Scientist: The target is uracil-DNA glycosylase from Mycoplasmatota: MIEQLNTDWKEVIENLKKETWFKNLLDQVSLLYKKQVVYPEKENVFRCFNYFNVNETKVVILGQDPYYNPNQANGLAFSLFPGSKITKSLENIFKELESDLGYQRNNVDLTDWAKQGVLLLNTVLTVEAHKPLSHRYLKWNMFTDYIISYINKHVNHVVFVLWGNEAKQKIPMINQNKHTILSSSHPSPLSAHVSFFNSHIFSRINYDLSIHNLKEIIW

The starting minibinder is: NRRIEEVINDPDMDDLDVIADLMLFKEDVEFMLRRDRNRGSRRARRNRRLLRELEEALRRMRERRRRR

Modelled complex:
Amino acid sequence: MIEQLNTDWKEVIENLKKETWFKNLLDQVSLLYKKQVVYPEKENVFRCFNYFNVNETKVVILGQDPYYNPNQANGLAFSLFPGSKITKSLENIFKELESDLGYQRNNVDLTDWAKQGVLLLNTVLTVEAHKPLSHRYLKWNMFTDYIISYINKHVNHVVFVLWGNEAKQKIPMINQNKHTILSSSHPSPLSAHVSFFNSHIFSRINYDLSIHNLKEIIW
Amino acid sequence: NRRIEEVINDPDMDDLDVIADLMLFKEDVEFMLRRDRNRGSRRARRNRRLLRELEEALRRMRERRRRR
């Protein structure tokens, strides 16, 4: 898992092994990969960290847990392998992209966002096949809290995108004098109508990056 | 709730996709309820009703999935 990383995120995550809870989490996850069908594939669990160094992080988008069907979860939140049927949440994300920027996106693989410094981070990084939320009892939330706190401390400016009430629980750990928080309801079909649609999230991200002298994202 | 029924009956969503979305939305509502300082407020009462509707919808969908 960690040995697959080619960025300085590798050292950040390796150093976390000094903490007993994280070592135990990794041992639990390794055992689950032997006993169950688990998504994403083991080599992709930390894939979202492999496209840019810590200080190149520009945007954090939080997901919940990985997709639970075969050939879906690729290690990037909301992203799908090419050729997979688009999920309802990603479809709604692309509807807002078109409404906001006029761009009709069909490519369900979000690797191009990751390559530009968008951290597509699930709060729970593994799931048993066909069992949504099955790994929430693991301490993945402690891991993702550590990552958010690390970004908050060590990166000069990041846009945090917080969709839904669970993601908004992270607000207290973010210094809003350094970073920007953009939030709305979750893009799921059950909540997108509340405040995700017409949020202008993509143009708001790019405006904020621009006024902080950072290169905009090509979405 | 009208949105719940729309999701339950969406031909593009199989039963597990519906269950997953209902579970996630139920948690979203539960987070709102835990943060609500006034447990007797109109918002808190509305969210408790919604939570009961989501629990009923989940029971319906889990039974429907077992029969299929």
């Amino acid at each position: 898992m960690i040995e697959q990383l080619n960025t300085d995120w590798k050292e950040v995550i390796e150093n976390l092994k000094k903490e007993t809870w994280f070592k135990n989490l990794l041992d639990q996850v390794s055992l689950l990969y032997k006993k169950q069908v688990v998504y994403p594939e083991k080599e992709n669990v930390f894939r979202c960290f492999n496209y840019f160094n810590v200080n190149e992080t520009k945007v954090v988008i939080l997901g919940q847990d990985p997709y639970y069907n075969p050939n879906q979860a690729n290690g990037l939140a909301f992203s799908l392998f090419p050729g997979s049927k688009i999920t309802k949440s990603l479809e709604n994300i692309f509807k807002e992209l078109e409404s906001d920027l006029g761009y009709q996106r069909n490519n369900v693989d979000l690797t191009d966002w990751a390559k530009q410094g968008v951290l597509l981070l699930n709060t729970v990084l593994t799931v048993e096949a066909h069992k949504p939320l099955s790994h929430r009892y693991l301490k993945w939330n402690m891991f993702t809290d550590y990552i958010i706190s690390y970004i908050n401390k060590h990166v000069n400016h990041v846009v945090f995108v917080l969709w839904g009430n669970e993601a908004k629980q992270k607000i207290p750990m973010i210094n809003q004098n350094k970073h920007t928080i953009l939030s709305s309801s979750h893009p799921s079909p059950l909540s997108a109508h509340v405040s995700f649609f017409n949020s202008h999230i993509f143009s708001r991200i790019n405006y904020d990056l621009s006024i902080h002298n950072l290169k905009e994202i090509i979405w | 709730n009208r949105r719940i029924e729309e999701v339950i009956n969406d031909p593009d969503m199989d039963d597990l996709d519906v269950i997953a979305d209902l579970m996630l939305f139920k948690e979203d509502v539960e987070f709102m309820l835990r943060r609500d300082r006034n447990r007797g407020s109109r918002r808190a009462r509305r969210n408790r009703r919604l939570l009961r509707e989501l629990e009923e919808a989940l029971r319906r969908m889990r039974e429907r999935r077992r029969r299929r």

Colleague: All structures and outcomes here are computed predictions, not laboratory measurements.

Scientist: Does D28Y in the binder raise, lower or preserve binding?

Colleague: It is predicted to lower it. D28, on the binder's second helix, hydrogen-bonds to the side chain and backbone of target N165. Tyrosine gives that up and rests against target V194, suggesting the ring doesn't fit beside N165. The starting design remains the reference.

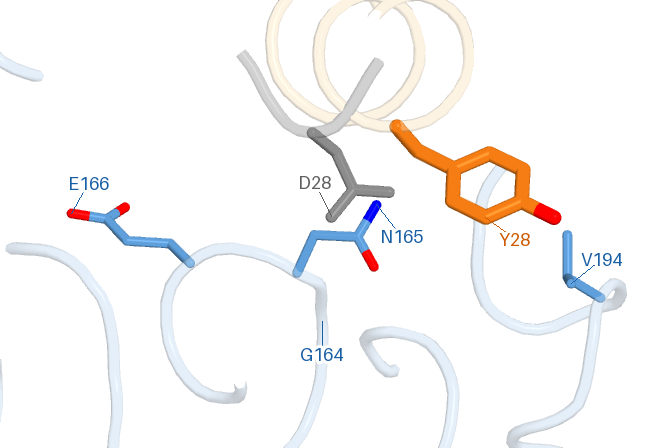
D28Y near target N165 and V194, with the old side chain gray, the new one orange and target residues blue. These views use one predicted model apiece and draw its polar contacts as dashes; the description keeps to bonds found in a majority of the models.

Scientist: How does F25I alter recognition of the target?

Colleague: Predicted recognition worsens. On the same helix, F25 lies against target loop residues L190 and S191, while isoleucine reaches only L190. A shorter, branched side chain probably covers this loop less well.

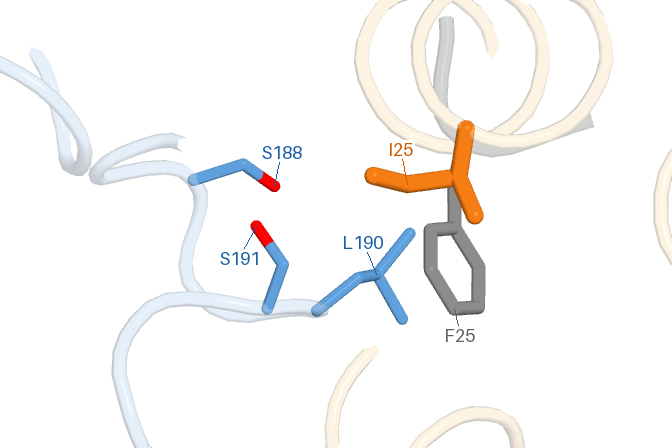
F25I with target L190 and S191.

Scientist: Is D28H affinity-enhancing, affinity-reducing or neutral?

Colleague: Strongly affinity-reducing, as modelled. Histidine still hydrogen-bonds to target N165, but the bonds involving either backbone disappear, as does the one from binder R35 to N165. Again, a ring seems poorly accommodated.

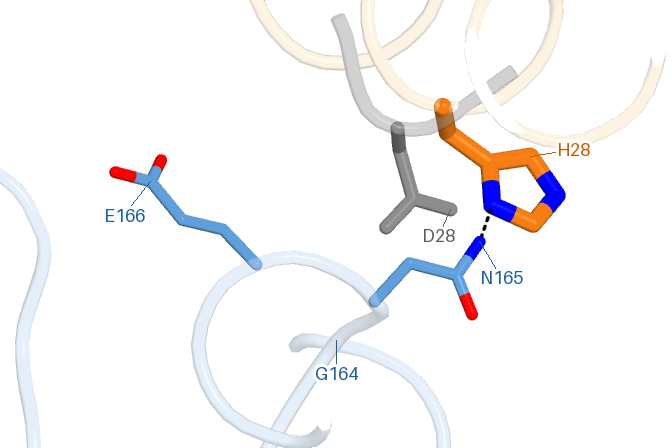
D28H with target G164, N165 and E166.

Scientist: What does E27I do to binding?

Colleague: It raises predicted binding. Binder E27 forms a salt bridge with target R136 but also sits near the negative target E166. Isoleucine packs against both, so relieving the repulsion may outweigh losing the bridge. The E27I design becomes the reference.

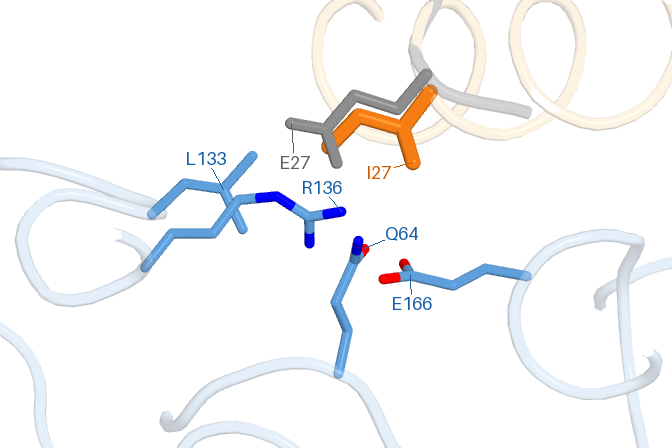
E27I with target R136 and E166.

Scientist: How does recognition change with L22A+F25V?

Colleague: It becomes much worse in the prediction. Binder position 22 only grazes target L190 with either residue, while valine at 25 loses target S191. That echoes F25I, though the two substitutions' effects can't be separated.

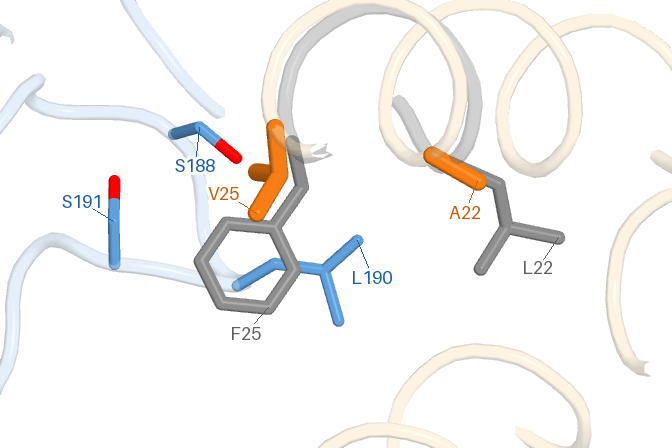
L22A+F25V with target S188, L190 and S191.

Scientist: How would you classify D17M+I27L?

Colleague: Neutral for predicted affinity. Methionine drops binder D17's hydrogen bond to target Y68. Leucine at 27 keeps target R136 and trades E166 for L133. Either both are tolerated or they offset each other, and the reference stays.

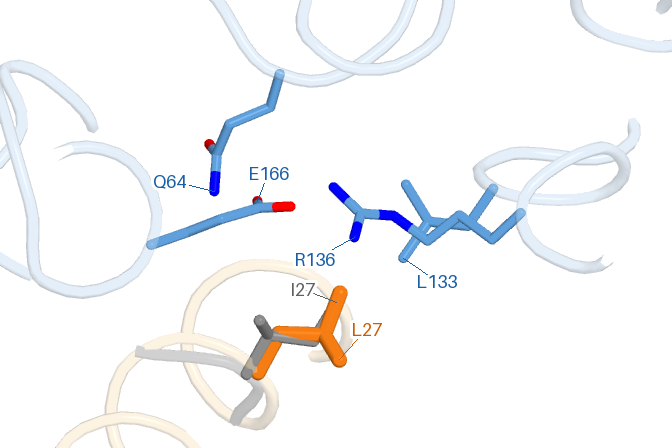
I27L with target L133, R136 and E166.

Scientist: Does F31I raise, lower or preserve binding?

Colleague: It should preserve it, by the prediction. Farther along the binder's second helix, isoleucine meets target N165, E166 and Q169 just as phenylalanine does, so the ring appears dispensable.

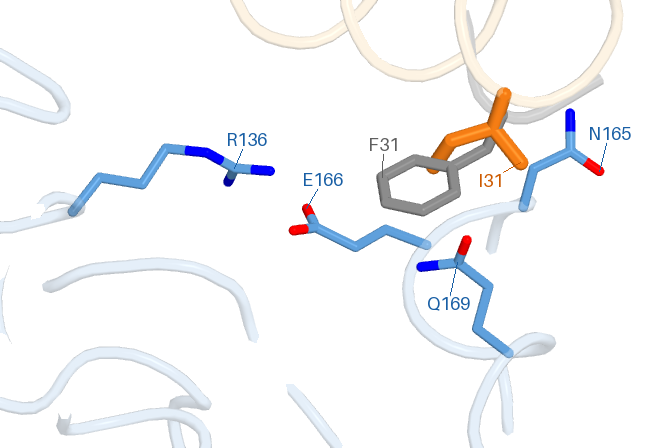
F31I with target N165, E166 and Q169.

Scientist: What happens to recognition with R3E+F31Y?

Colleague: Predicted recognition is essentially unchanged. R3, on the binder's first helix, hydrogen-bonds to target H193. Glutamate loses that bond but lies against H193 and target L190, while tyrosine keeps F31's partners. Even a charge reversal seems tolerated in this pairing.

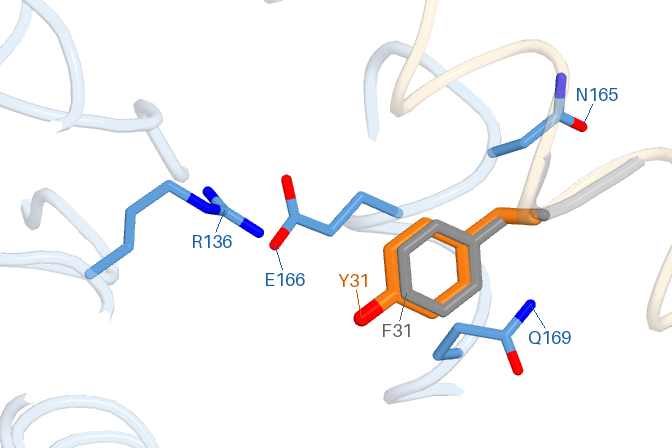
F31Y with target N165, E166 and Q169.

Scientist: Which affinity class fits M13I+L16Q?

Colleague: Affinity-reducing, in the model. Position 13, in the binder's connecting loop, still touches target K88, although neighbouring D12 loses its salt bridge there. L16, on the second helix, nestles against target Y68, H130 and P132; glutamine replaces the H130 packing with a hydrogen bond to its backbone. That patch may prefer a nonpolar residue, but either substitution could be responsible.

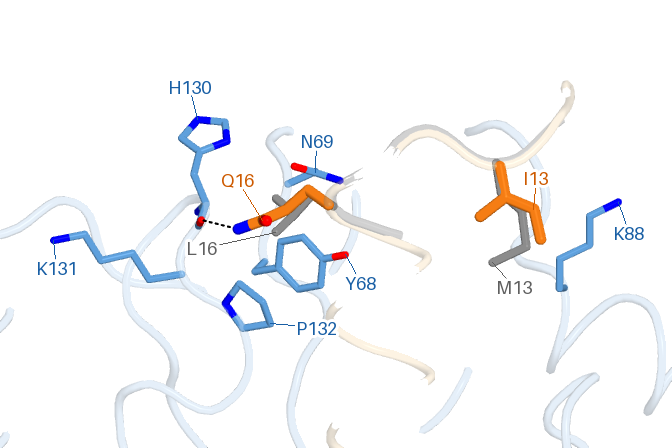
M13I+L16Q with target Y68, K88, H130 and P132.

Scientist: Which way does R3N move binding?

Colleague: Predicted binding holds about level. Asparagine leaves target H193 and hydrogen-bonds to the backbone of target P189 and L190, also touching L190. The new contacts may compensate for the old.

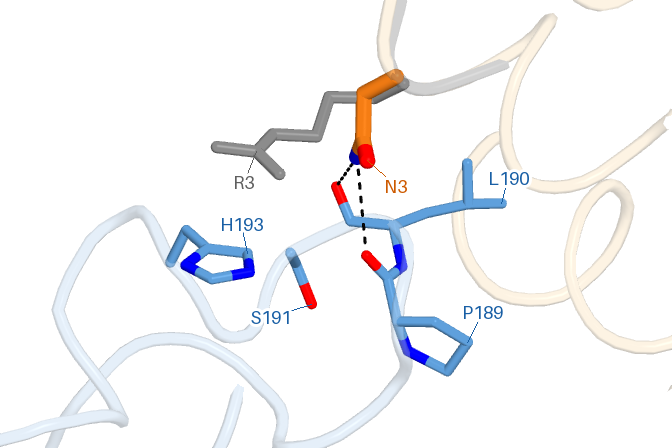
R3N with target P189, L190 and H193.

Scientist: How does R3I+M13Y affect recognition?

Colleague: Predicted recognition improves. Isoleucine gives up the hydrogen bond to target H193 but packs against it and target L190. Tyrosine keeps target K88 and adds P189, while binder D12 loses its salt bridge to K88. Broader nonpolar contact with the target's P189 loop may explain the gain, though neither substitution is isolated. Both join E27I in the reference.

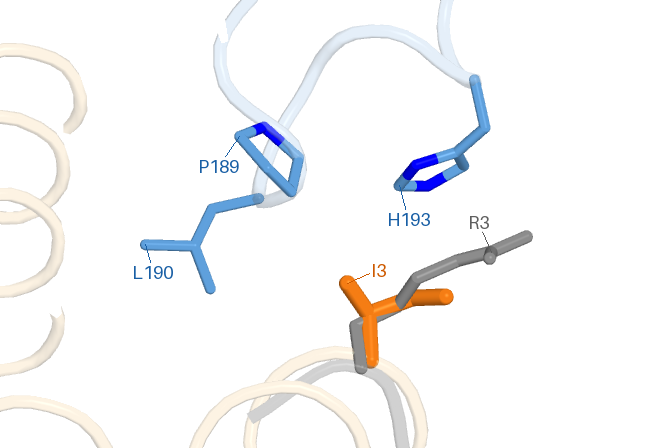
R3I with target P189, L190 and H193.

Scientist: Is L16F+A20S enhancing, reducing or neutral?

Colleague: It is expected to reduce affinity. Phenylalanine retains target Y68, H130 and P132, and serine, a helical turn along, retains alanine's contacts with Y68 and P132. The contacts don't explain the decline.

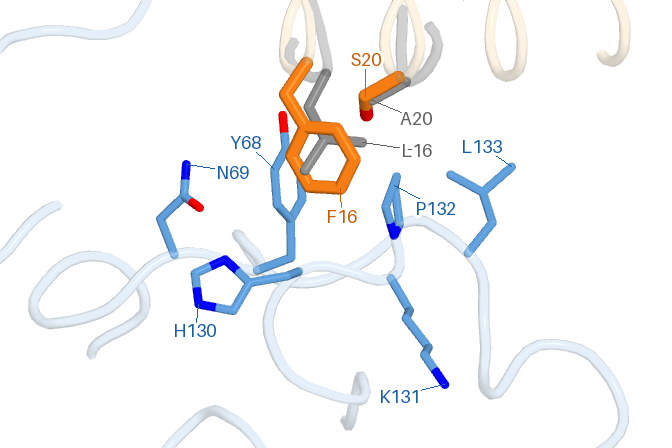
L16F+A20S with target Y68, H130 and P132.

Scientist: What does V7G+L16E do to binding?

Colleague: It lowers predicted binding sharply. Glycine removes the first helix's V7 contact with target L190. Glutamate keeps target Y68 and hydrogen-bonds to target N69, but abandons H130 and P132. Lost nonpolar packing at either site could matter, as could glycine's tendency to loosen helices.

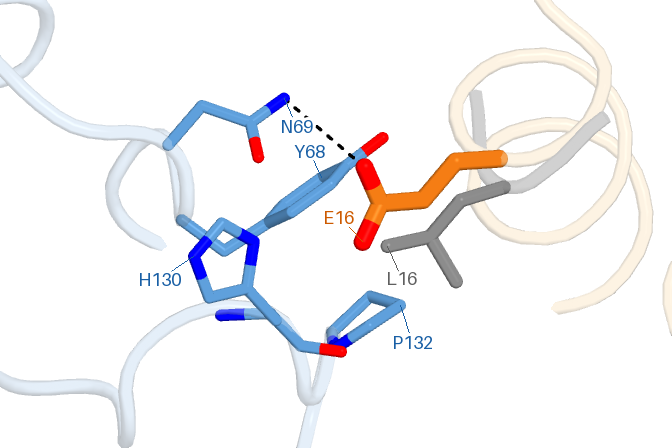
L16E with target Y68, N69, H130 and P132.

Scientist: How does I3V alter recognition?

Colleague: It is about unchanged in the prediction. Valine still reaches target L190 and H193, so isoleucine's extra carbon seems to add little.

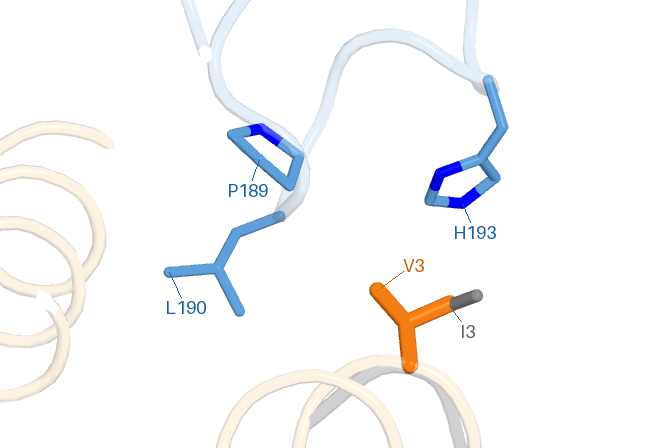
I3V with target L190 and H193.

Scientist: How would you classify A20I?

Colleague: As reducing predicted affinity. Isoleucine touches target Y68 and P132 as alanine does, but binder L16 loses target H130 and binder I27 loses target R136. The extra bulk may nudge the helix out of place.

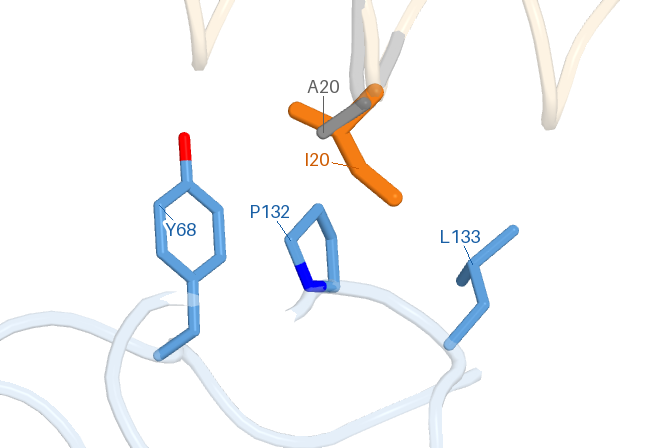
A20I with target Y68, P132 and L133.

Scientist: Does F31V raise, lower or preserve binding?

Colleague: It preserves predicted binding. Valine keeps target N165 and Q169 and lets go of E166, apparently at little cost.

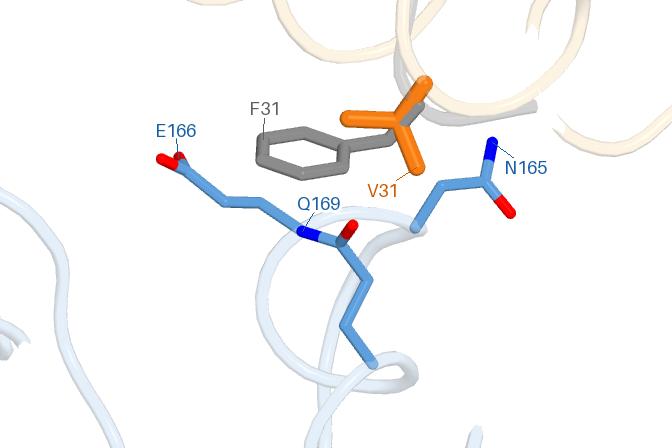
F31V with target N165, E166 and Q169.

Scientist: What becomes of recognition with D28G+M32F?

Colleague: Modelled recognition hardly changes. Glycine loses aspartate's side-chain contacts but hydrogen-bonds to target N165 through its own backbone. Position 32 only brushes N165 before and after. This suggests the trouble with rings at 28 is bulk rather than the missing acid, although M32F could be compensating.

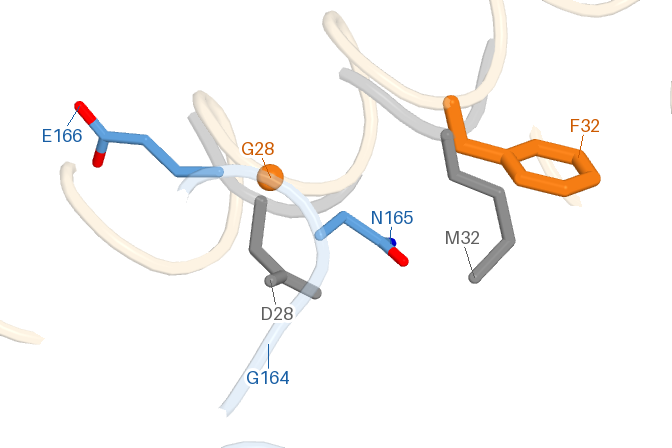
D28G+M32F with target G164, N165 and E166.

Scientist: Which affinity class fits L16I+M32H?

Colleague: Neutral, as predicted. Isoleucine maintains the packing against target Y68, H130 and P132, consistent with a leucine-sized nonpolar residue suiting this patch. Histidine makes fuller contact with target N165 without a clear benefit, so the reference stays.

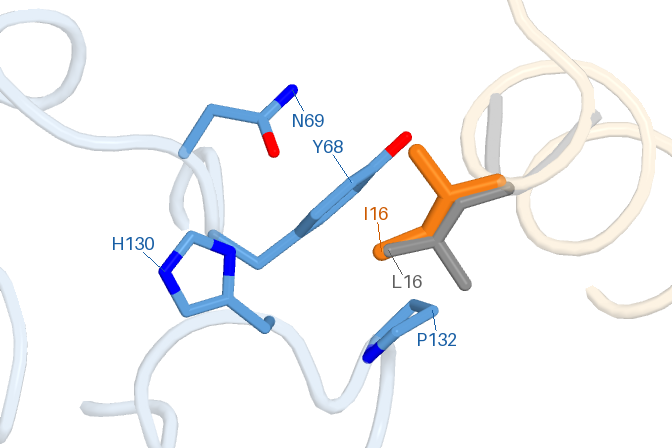
L16I with target Y68, H130 and P132.

Scientist: Which design is best overall?

Colleague: R3I+M13Y+E27I, which has a confidently modelled interface and is predicted to bind better than the start: NRIIEEVINDPDYDDLDVIADLMLFKIDVEFMLRRDRNRGSRRARRNRRLLRELEEALRRMRERRRRR

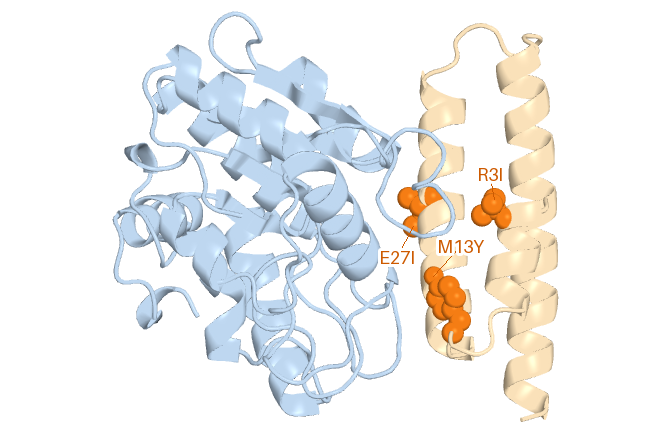
The final complex, with the target pale blue, the binder pale orange and side chains that differ from the start as orange spheres.

Scientist: What does this target want from a binder?

Colleague: The predictions favor a largely nonpolar face, carried mainly by the binder's second helix. They favor leucine or isoleucine at 16 and a small alanine at 20 against target Y68 and P132, phenylalanine at 25 across target L190 and S191, and an aliphatic residue at 27 beside target R136. Position 28 appears to need a compact residue that allows hydrogen bonding to target N165, whereas 31 accepts several sizes.

Nearer the binder's N-terminus, they favor isoleucine or valine at 3 together with tyrosine at 13, covering target P189, L190 and H193. Binder V7 against target L190 and D10's salt bridge to target K88 also persist in the best design, though neither is tested alone.

The predictions argue against rings at 28, shorter branched residues at 25, bulk at 20 and glutamate at 27 near target E166. Polar residues at 16 and glycine at 7 also look unfavorable, but that evidence comes only from paired substitutions.